Scientist: The target is a pyridoxamine 5'-phosphate oxidase N-terminal domain-containing protein from Eubacteriales: MVLTEEIKEVISNAPFIPITTVSTNGDPHMIIVGKVAEVRDGDILGFGIYKMEVTQQNIKDNGKMQVVIATMEGGPKGFRLEGQACIEEKLVLFKADKVQKLL

The starting binder is a nanobody: QVQLQESGGGLVQAGGSLRLSCAASGSTSGIIATGWYRQAPGKEREFVAAISRGGSTRYRDSVKGRFTISRDNAKNTVYLQMNSLKPEDTAVYYCAAMVLVGTSLYIYWGQGTQVTVSS

Modelled complex:
């Protein structure tokens, strides 16, 4: 289990969430989303799709994704989540495989 | 690579107001959130307020409605307007900036400014 209660609390308090994907050539692409749309069992986060053309293409090409979550309230705390993503209808579904404490 | 300079602390009577400033210099483009913490003698540091790059704000419950955090992007300065001050607000107030570089986070702290609220 990667998404502990502590990490879920940081997610709920995060004012914005950087998401990084990488092209086949290794070029990183970062976007910032305002919130996690869903938290599902099995260490899965869902993100609503909005203006994510490059992010979606990178996910389709290799599935690699990193998510940074951070909060000042209840913190300062920050974590990097690493894992794999896929696209399901109107969501990016991200499965967290590893966590690194950032602060 | 970020330096923070607080100012505006001092002695004030209960019910009074103060405005704290936190001026950021250095590599400020990566700042994703700036906020205030406070620490009273013998107590743990506690969160007071924060403002994100996108403008959303968060407050500790005990200051909500009395304190307002704001930002002037042209001056790289974040303010904390503190109204209706109480003796329990007495503390050293620290500015903190959270900086994102790539997928790494850093936290930078100011040296603090004393706020003393007399009863």
């Amino acid at each position: 289990m990667v998404l502990t209660e502590e990490i879920k609390e940081v997610i709920s308090n995060a004012p914005f969430i950087p998401i990084t994907t990488v092209s086949t050539n290794g070029d990183p692409h970062m976007i910032i989303v305002g919130k996690v749309a869903e938290v599902r069992d099995g260490d899965i986060l869902g993100f609503g799709i909005y203006k994510m053309e490059v992010t979606q293409q990178n996910i389709k090409d290799n599935g690699k994704m990193q998510v940074v979550i951070a909060t000042m309230e209840g913190g300062p705390k920050g974590f990097r989540l690493e894992g794999q993503a896929c696209i399901e209808e109107k969501l990016v579904l991200f499965k967290a495989d590893k966590v690194q404490k950032l602060l | 690579q970020v330096q923070l300079q607080e100012s505006g602390g001092g002695l004030v009577q209960a019910g009074g107001s103060l405005r704290l400033s936190c001026a950021a210099s250095g590599s400020t483009s990566g700042i994703i959130a700036t906020g205030w913490y406070r620490q009273a003698p013998g107590k743990e540091r506690e969160f007071v307020a924060a403002i994100s790059r996108g403008g959303s704000t968060r407050y500790r419950d005990s200051v909500k409605g009395r304190f307002t955090i704001s930002r002037d992007n042209a001056k790289n300065t974040v303010y904390l307007q503190m109204n209706s001050l109480k003796p329990e607000d007495t503390a050293v107030y620290y500015c903190a900036a959270m900086v994102l570089v790539g997928t790494s986070l850093y936290i930078y702290w100011g040296q603090g400014t004393q706020v003393t609220v007399s009863s």

Where do they meet?

Colleague: Numbering each chain sequentially, the site spans target strands bearing Pro18, Val68, Ala70 and Arg80, and loops bearing Pro15, Phe16, Met72, Glu73, Pro76, Leu102 and Leu103. All structures and binding outcomes here are computed, not measured.

Scientist: Binder Gly35 in CDR1 grazes target Met72, and Ser56 in CDR2 grazes Pro15. What happens with p.Gly35Arg/p.Ser56Ala?

Colleague: Predicted binding falls sharply, and no reliable pose emerges. Arginine may not fit beside target Met72, though its effect isn't isolated.

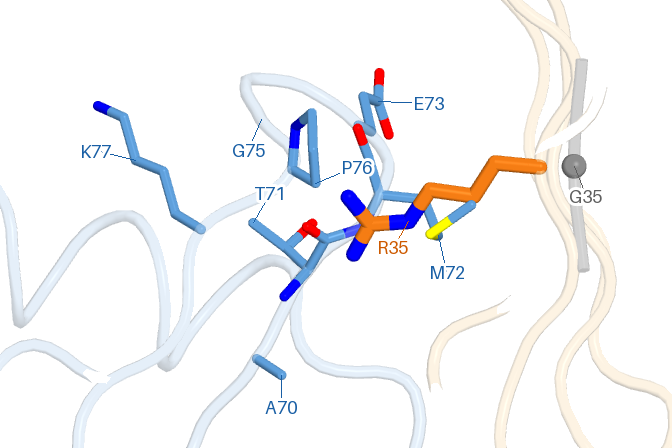
The p.Gly35Arg substitution on the earlier pose near target Met72, with the old residue gray, the new orange and the target blue. Only one of the repeated predictions is pictured each time, with dashes for its possible hydrogen bonds; some don't hold up in repeat predictions, and the text doesn't count them.

Scientist: Would I regret ordering p.Ile32Leu/p.Gly35Tyr/p.Ser56Asp/p.Arg58Lys? Binder Ile32 in CDR1 contacts target Phe16, while Arg58 in CDR2 hydrogen-bonds to Asn13 and forms a salt bridge with Glu73.

Colleague: Probably; modelled binding is much worse. There is no dependable pose to interpret, but bulk at binder position 35 is again a suspect.

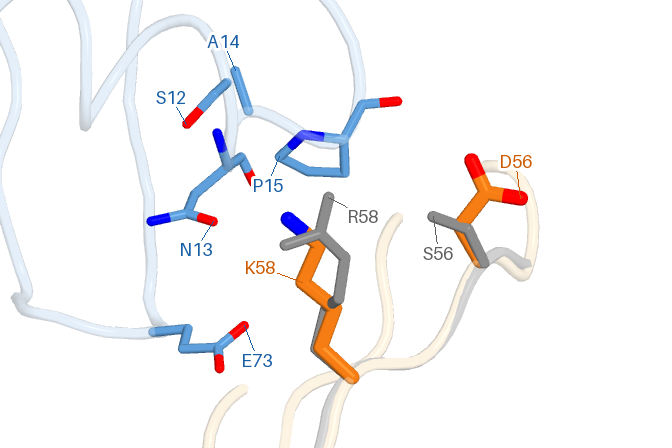
The p.Arg58Lys/p.Ser56Asp substitutions on the earlier pose, near target Asn13, Pro15 and Glu73.

Scientist: Categorise p.Thr34Met/p.Ala96Tyr/p.Gly102Tyr/p.Leu105Gly. Binder Thr34 in CDR1 and Ala96 in CDR3 skim target Met72. Also in CDR3, Gly102 skims target Met30, and Leu105 rests against target Val68, Gly78, Leu102 and Leu103.

Colleague: Strongly affinity-reducing in the prediction, with no trustworthy pose. Removing leucine may uncover a hydrophobic patch, and the larger side chains could clash.

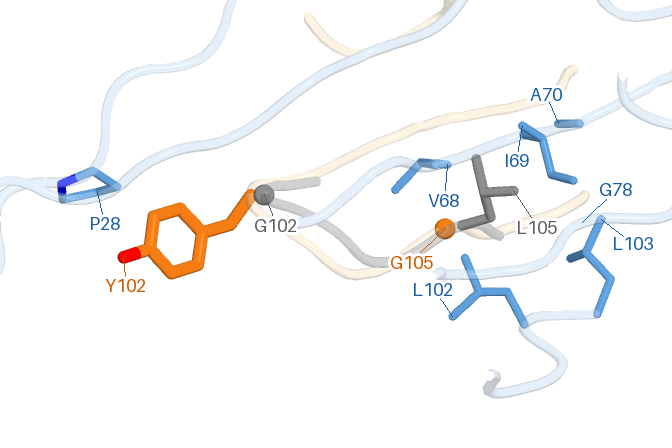
The p.Leu105Gly/p.Gly102Tyr substitutions on the earlier pose, near target Val68, Leu102 and Leu103.

Scientist: Is p.Gly35Glu/p.Tyr59Trp/p.Thr103Tyr/p.Ser104Thr a gain, a loss or neutral? In CDR2, Tyr59 brushes target Glu73. In CDR3, Thr103 contacts target Thr20 and hydrogen-bonds to Gln66 and Arg80, and Ser104 also bonds to Arg80.

Colleague: A large predicted loss, again without a reliable pose. Burying glutamate or disturbing those hydrogen bonds could be responsible. The starting sequence remains the best design so far.

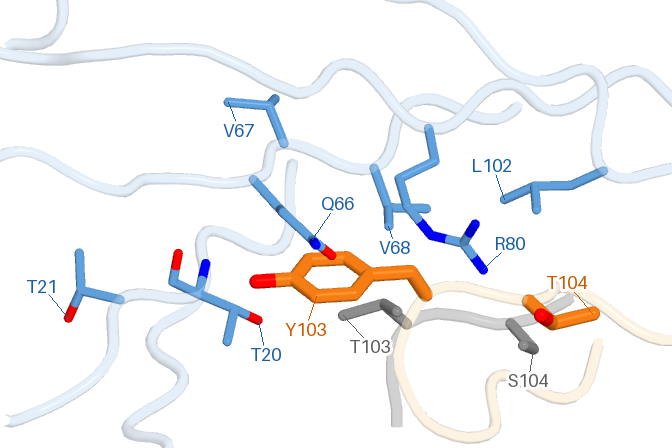
The p.Thr103Tyr/p.Ser104Thr substitutions on the earlier pose, near target Thr20, Gln66 and Arg80.

Scientist: Suppose I introduce p.Ser56Val/p.Met98Ile. Binder Ser56 hardly reaches target Pro15, and Met98 in CDR3 lies against Ala70 and Met72.

Colleague: Predicted binding increases, and both substitutions carry forward. Val56 sits against target Pro15, while Ile98 keeps Met72 and exchanges Ala70 for Leu103. Better hydrophobic fit is plausible at either position.

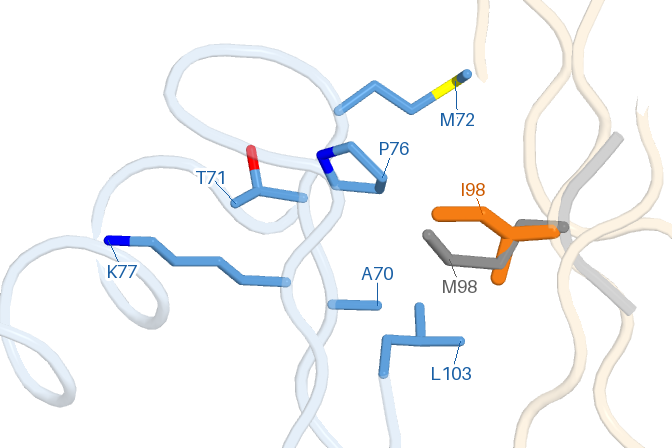
The p.Met98Ile substitution near target Ala70, Met72 and Leu103.

Scientist: Would I regret p.Arg53Phe? That CDR2 arginine has no consistent target contact.

Colleague: Not really; expected binding is about the same, so it isn't kept. Phe53 meets target Phe16, but the binder's Thr103 and Ser104 side chains lose their hydrogen bonds to Arg80. Those effects may cancel.

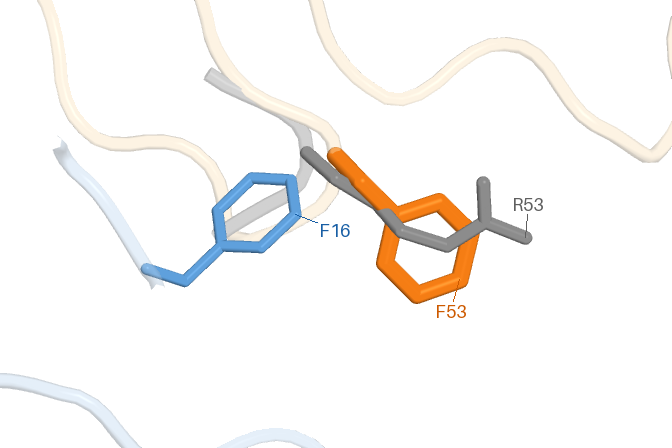
The p.Arg53Phe substitution beside target Phe16.

Scientist: How would you categorise p.Ala33Met? This CDR1 alanine touches only target Met72.

Colleague: Affinity-enhancing in the model, and it is kept. Met33 reaches target Pro15, Ala70, Thr71 and Met72. Its long, flexible side chain probably fills space between the two loops that alanine leaves empty.

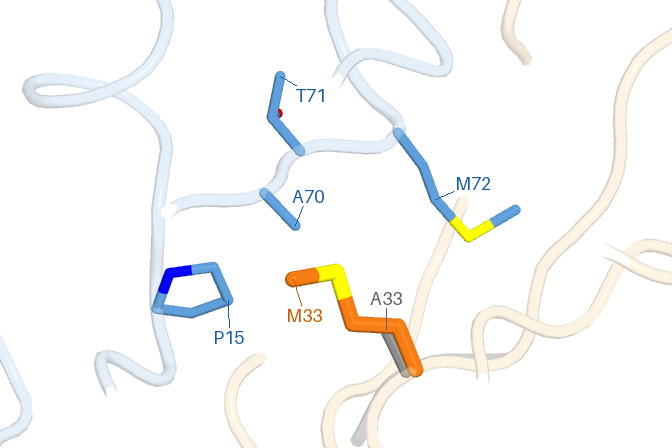
The p.Ala33Met substitution with target Pro15, Ala70, Thr71 and Met72.

Scientist: Label p.Arg58Thr. In the best design so far, binder Arg58 only brushes target Asn13, Pro15 and Glu73.

Colleague: Neutral for predicted binding, so arginine stays. Threonine just grazes target Glu73, and there was apparently little interaction to lose.

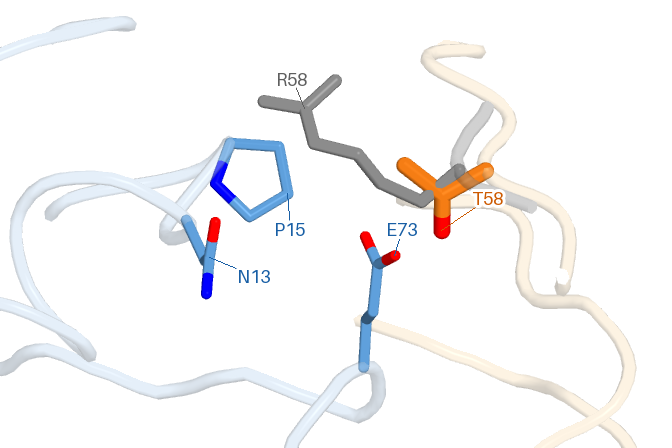
The p.Arg58Thr substitution near target Asn13, Pro15 and Glu73.

Scientist: What happens with p.Ile32Phe/p.Gly54Leu/p.Arg58Asn/p.Leu100Ile? Binder Ile32 contacts target Phe16, which Gly54 in CDR2 skims. Arg58 remains peripheral, and Leu100 in CDR3 lies on target Pro18 and Met30.

Colleague: Computed binding drops steeply. Phe32 and Leu54 both meet target Phe16, and Asn58 grazes Glu73, but Ile100 scarcely reaches Pro18 and framework Trp109 loses Pro76. Isoleucine's earlier branching may fit poorly, or the added bulk may shift the binder.

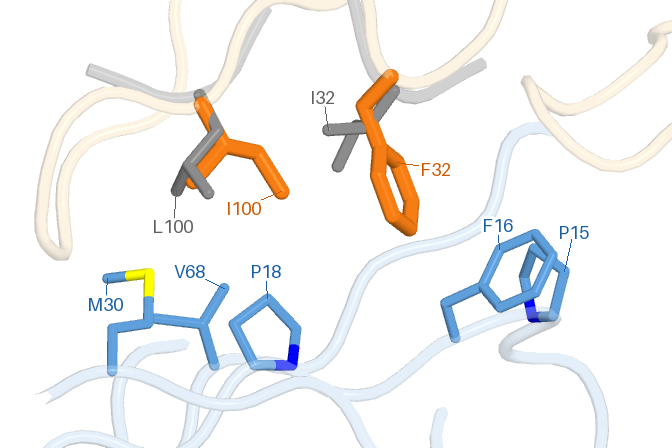
The p.Leu100Ile/p.Ile32Phe substitutions near target Phe16, Pro18 and Met30.

Scientist: Would I regret p.Ser52Ala/p.Arg53Phe/p.Gly54Asn/p.Ile107Leu? In CDR2, Ser52 contacts target Pro15, Arg53 now leans on Phe16, and Gly54 skims it. Ile107 in CDR3 touches target Pro76 and Leu103.

Colleague: No, predicted binding improves, and all four carry forward. Ala52 contacts target Pro15 and Phe16, Phe53 meets target Phe16 and Ile32, and Asn54 hydrogen-bonds to Pro15's backbone. Leu107 keeps only Pro76. Elsewhere, binder Met33 gains Phe16 and Arg58 regains its salt bridge, though Leu100 loses Met30. A closer CDR2 fit seems likely, but no single substitution can take the credit.

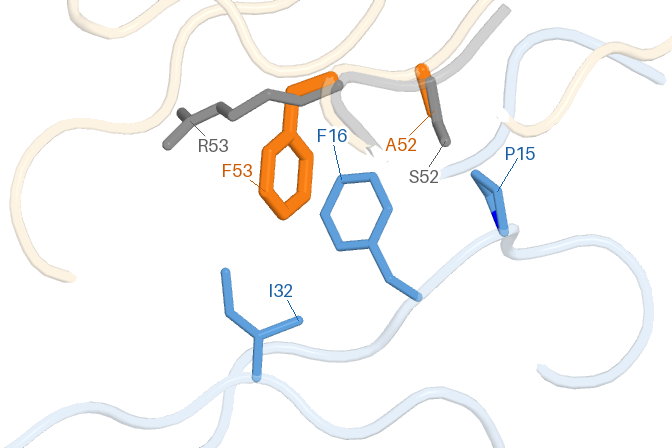
The p.Ser52Ala/p.Arg53Phe substitutions with target Pro15, Phe16 and Ile32.

Scientist: Categorise p.Met33Ile/p.Gly35Ser. Binder Met33 spans target Pro15, Phe16, Ala70, Thr71 and Met72, while Gly35 grazes Met72.

Colleague: Predicted to be affinity-reducing. Ile33 loses target Thr71, while Ser35 presses against Met72. Framework Tyr37 trades packing on target Gly75 for a hydrogen bond to its backbone. Isoleucine may lack the reach, or even serine may crowd this spot.

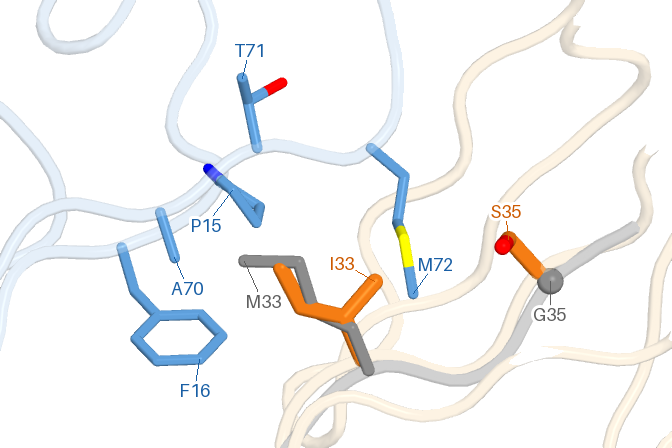
The p.Met33Ile/p.Gly35Ser substitutions near target Pro15, Thr71 and Met72.

Scientist: Gain, loss or neutral for p.Ala52Glu/p.Phe53His/p.Leu100Ile/p.Ser104Gly? Binder Ala52 and Phe53 together cover target Pro15, Phe16 and Ile32, Leu100 touches Pro18, and Ser104 bonds to Arg80.

Colleague: A large computed loss. Glu52 keeps only target Pro15, His53 only Phe16, and Gly104 loses the hydrogen bond, although Ile100 adds Val68. Binder Asn54 and Val56 also lose their hold on Pro15. A charge beside this nonpolar loop may unsettle CDR2.

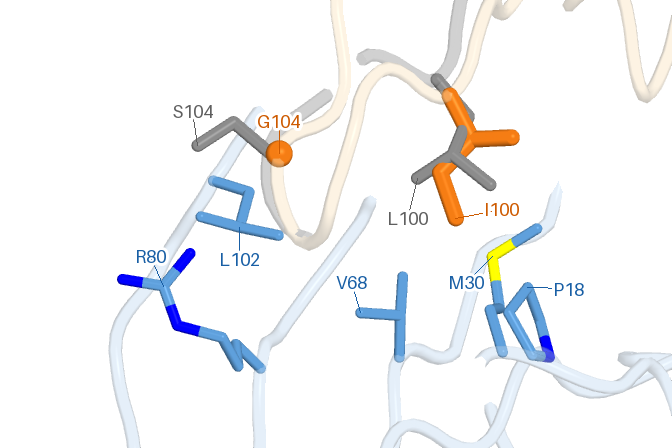
The p.Leu100Ile/p.Ser104Gly substitutions near target Pro18, Val68 and Arg80.

Scientist: Suppose I introduce p.Phe53Ile/p.Arg58Thr/p.Val99Thr/p.Ser104Asn. Binder Phe53 and Ser104 have those same partners, Arg58 pairs with target Glu73, and Val99 in CDR3 makes no lasting contact.

Colleague: Predicted binding stays put, so nothing is adopted. Ile53 retains target Phe16, Thr58 touches Glu73 without a salt bridge, and Asn104 bonds to Arg80. Thr99 stays unengaged, and binder Met33 loses Phe16. The replacements seem to preserve enough of the original chemistry.

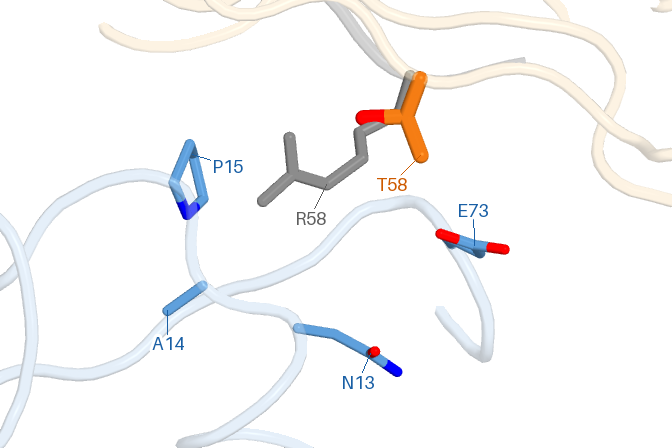
The p.Arg58Thr substitution with target Asn13, Ala14, Pro15 and Glu73.

Scientist: Would I regret p.Phe53Ile alone, given that the ring touches target Phe16 and Ile32?

Colleague: Not really; modelled binding is essentially unchanged, and phenylalanine stays. Isoleucine touches only target Phe16, suggesting that the ring and its extra contact are dispensable.

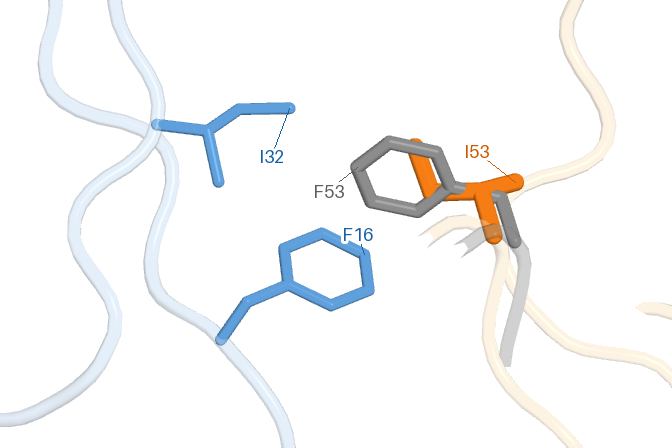
The p.Phe53Ile substitution beside target Phe16 and Ile32.

Scientist: Categorise p.Leu105Phe. That CDR3 leucine sits among target Val68, Gly78, Leu102 and Leu103.

Colleague: Strongly affinity-reducing, by prediction. Phe105 loses target Gly78 but adds Ile69 and Ala70, and binder Leu100 regains Met30. The contacts alone don't explain the drop; perhaps a rigid ring is the wrong shape for this patch.

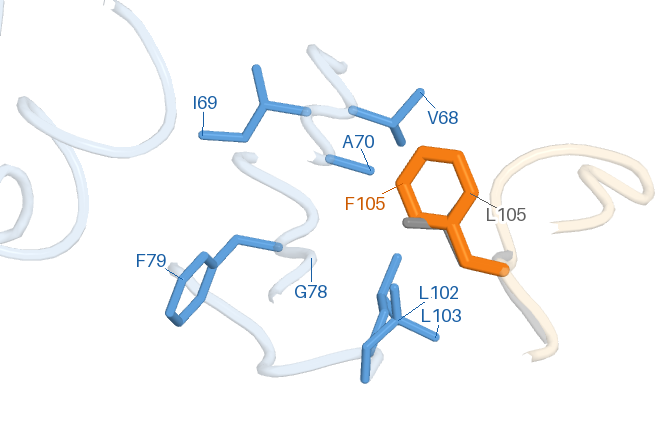
The p.Leu105Phe substitution among target Val68, Ile69, Ala70, Gly78, Leu102 and Leu103.

Scientist: How would you label p.Tyr106Pro? This CDR3 tyrosine just brushes target Leu103.

Colleague: A large predicted loss. Pro106 has no stable contact, although binder Thr103 and Leu107 gain some packing. Proline restricts the backbone and removes an amide hydrogen, so it may strain the loop.

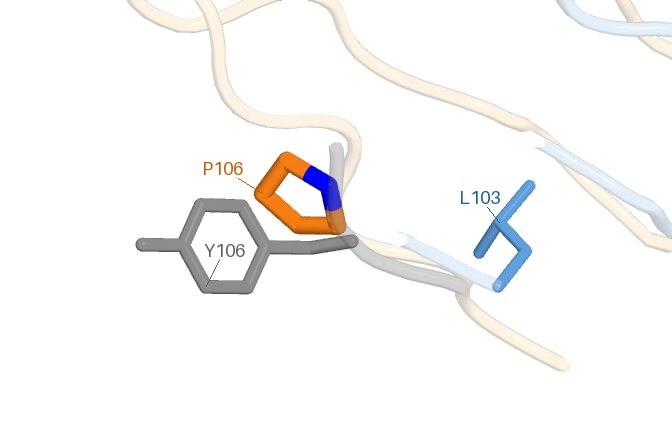
The p.Tyr106Pro substitution near target Leu103.

Scientist: Which design is best overall?

Colleague: The one carrying p.Ala33Met/p.Ser52Ala/p.Arg53Phe/p.Gly54Asn/p.Ser56Val/p.Met98Ile/p.Ile107Leu. It is predicted to bind far better than the start, with a confidently modelled interface: QVQLQESGGGLVQAGGSLRLSCAASGSTSGIIMTGWYRQAPGKEREFVAAIAFNGVTRYRDSVKGRFTISRDNAKNTVYLQMNSLKPEDTAVYYCAAIVLVGTSLYLYWGQGTQVTVSS

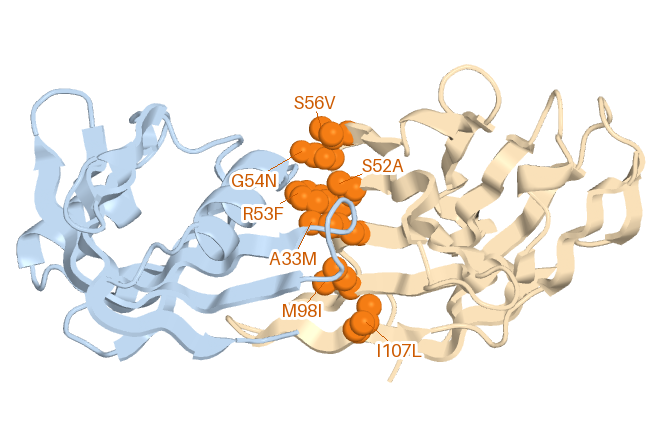
The final complex, with the target pale blue, the binder pale orange and side chains that differ from the start as orange spheres.

Scientist: What does this target want from a binder?

Colleague: The predictions favor well-fitted hydrophobic side chains around target Pro15, Phe16 and Met72. Binder Met33 has the clearest individual support. Ala52, Asn54 with its hydrogen bond, Val56 and Ile98 are supported only as parts of groups, and position 53 accepts phenylalanine or isoleucine. Framework Tyr37, Phe47 and Trp109 cover the target loop from Met72 to Pro76, though none is varied.

In CDR3, they favor keeping Leu105 against target Val68, Leu102 and Leu103, and more tentatively Leu100 on Pro18 and small polar residues at binder positions 103 and 104 facing Arg80. The salt bridge from binder Arg58 looks optional.

They disfavor phenylalanine at binder position 105 and proline at 106. On evidence from combined substitutions only, they also caution against replacing Gly35, putting glutamate at 52 or shrinking 105 to glycine.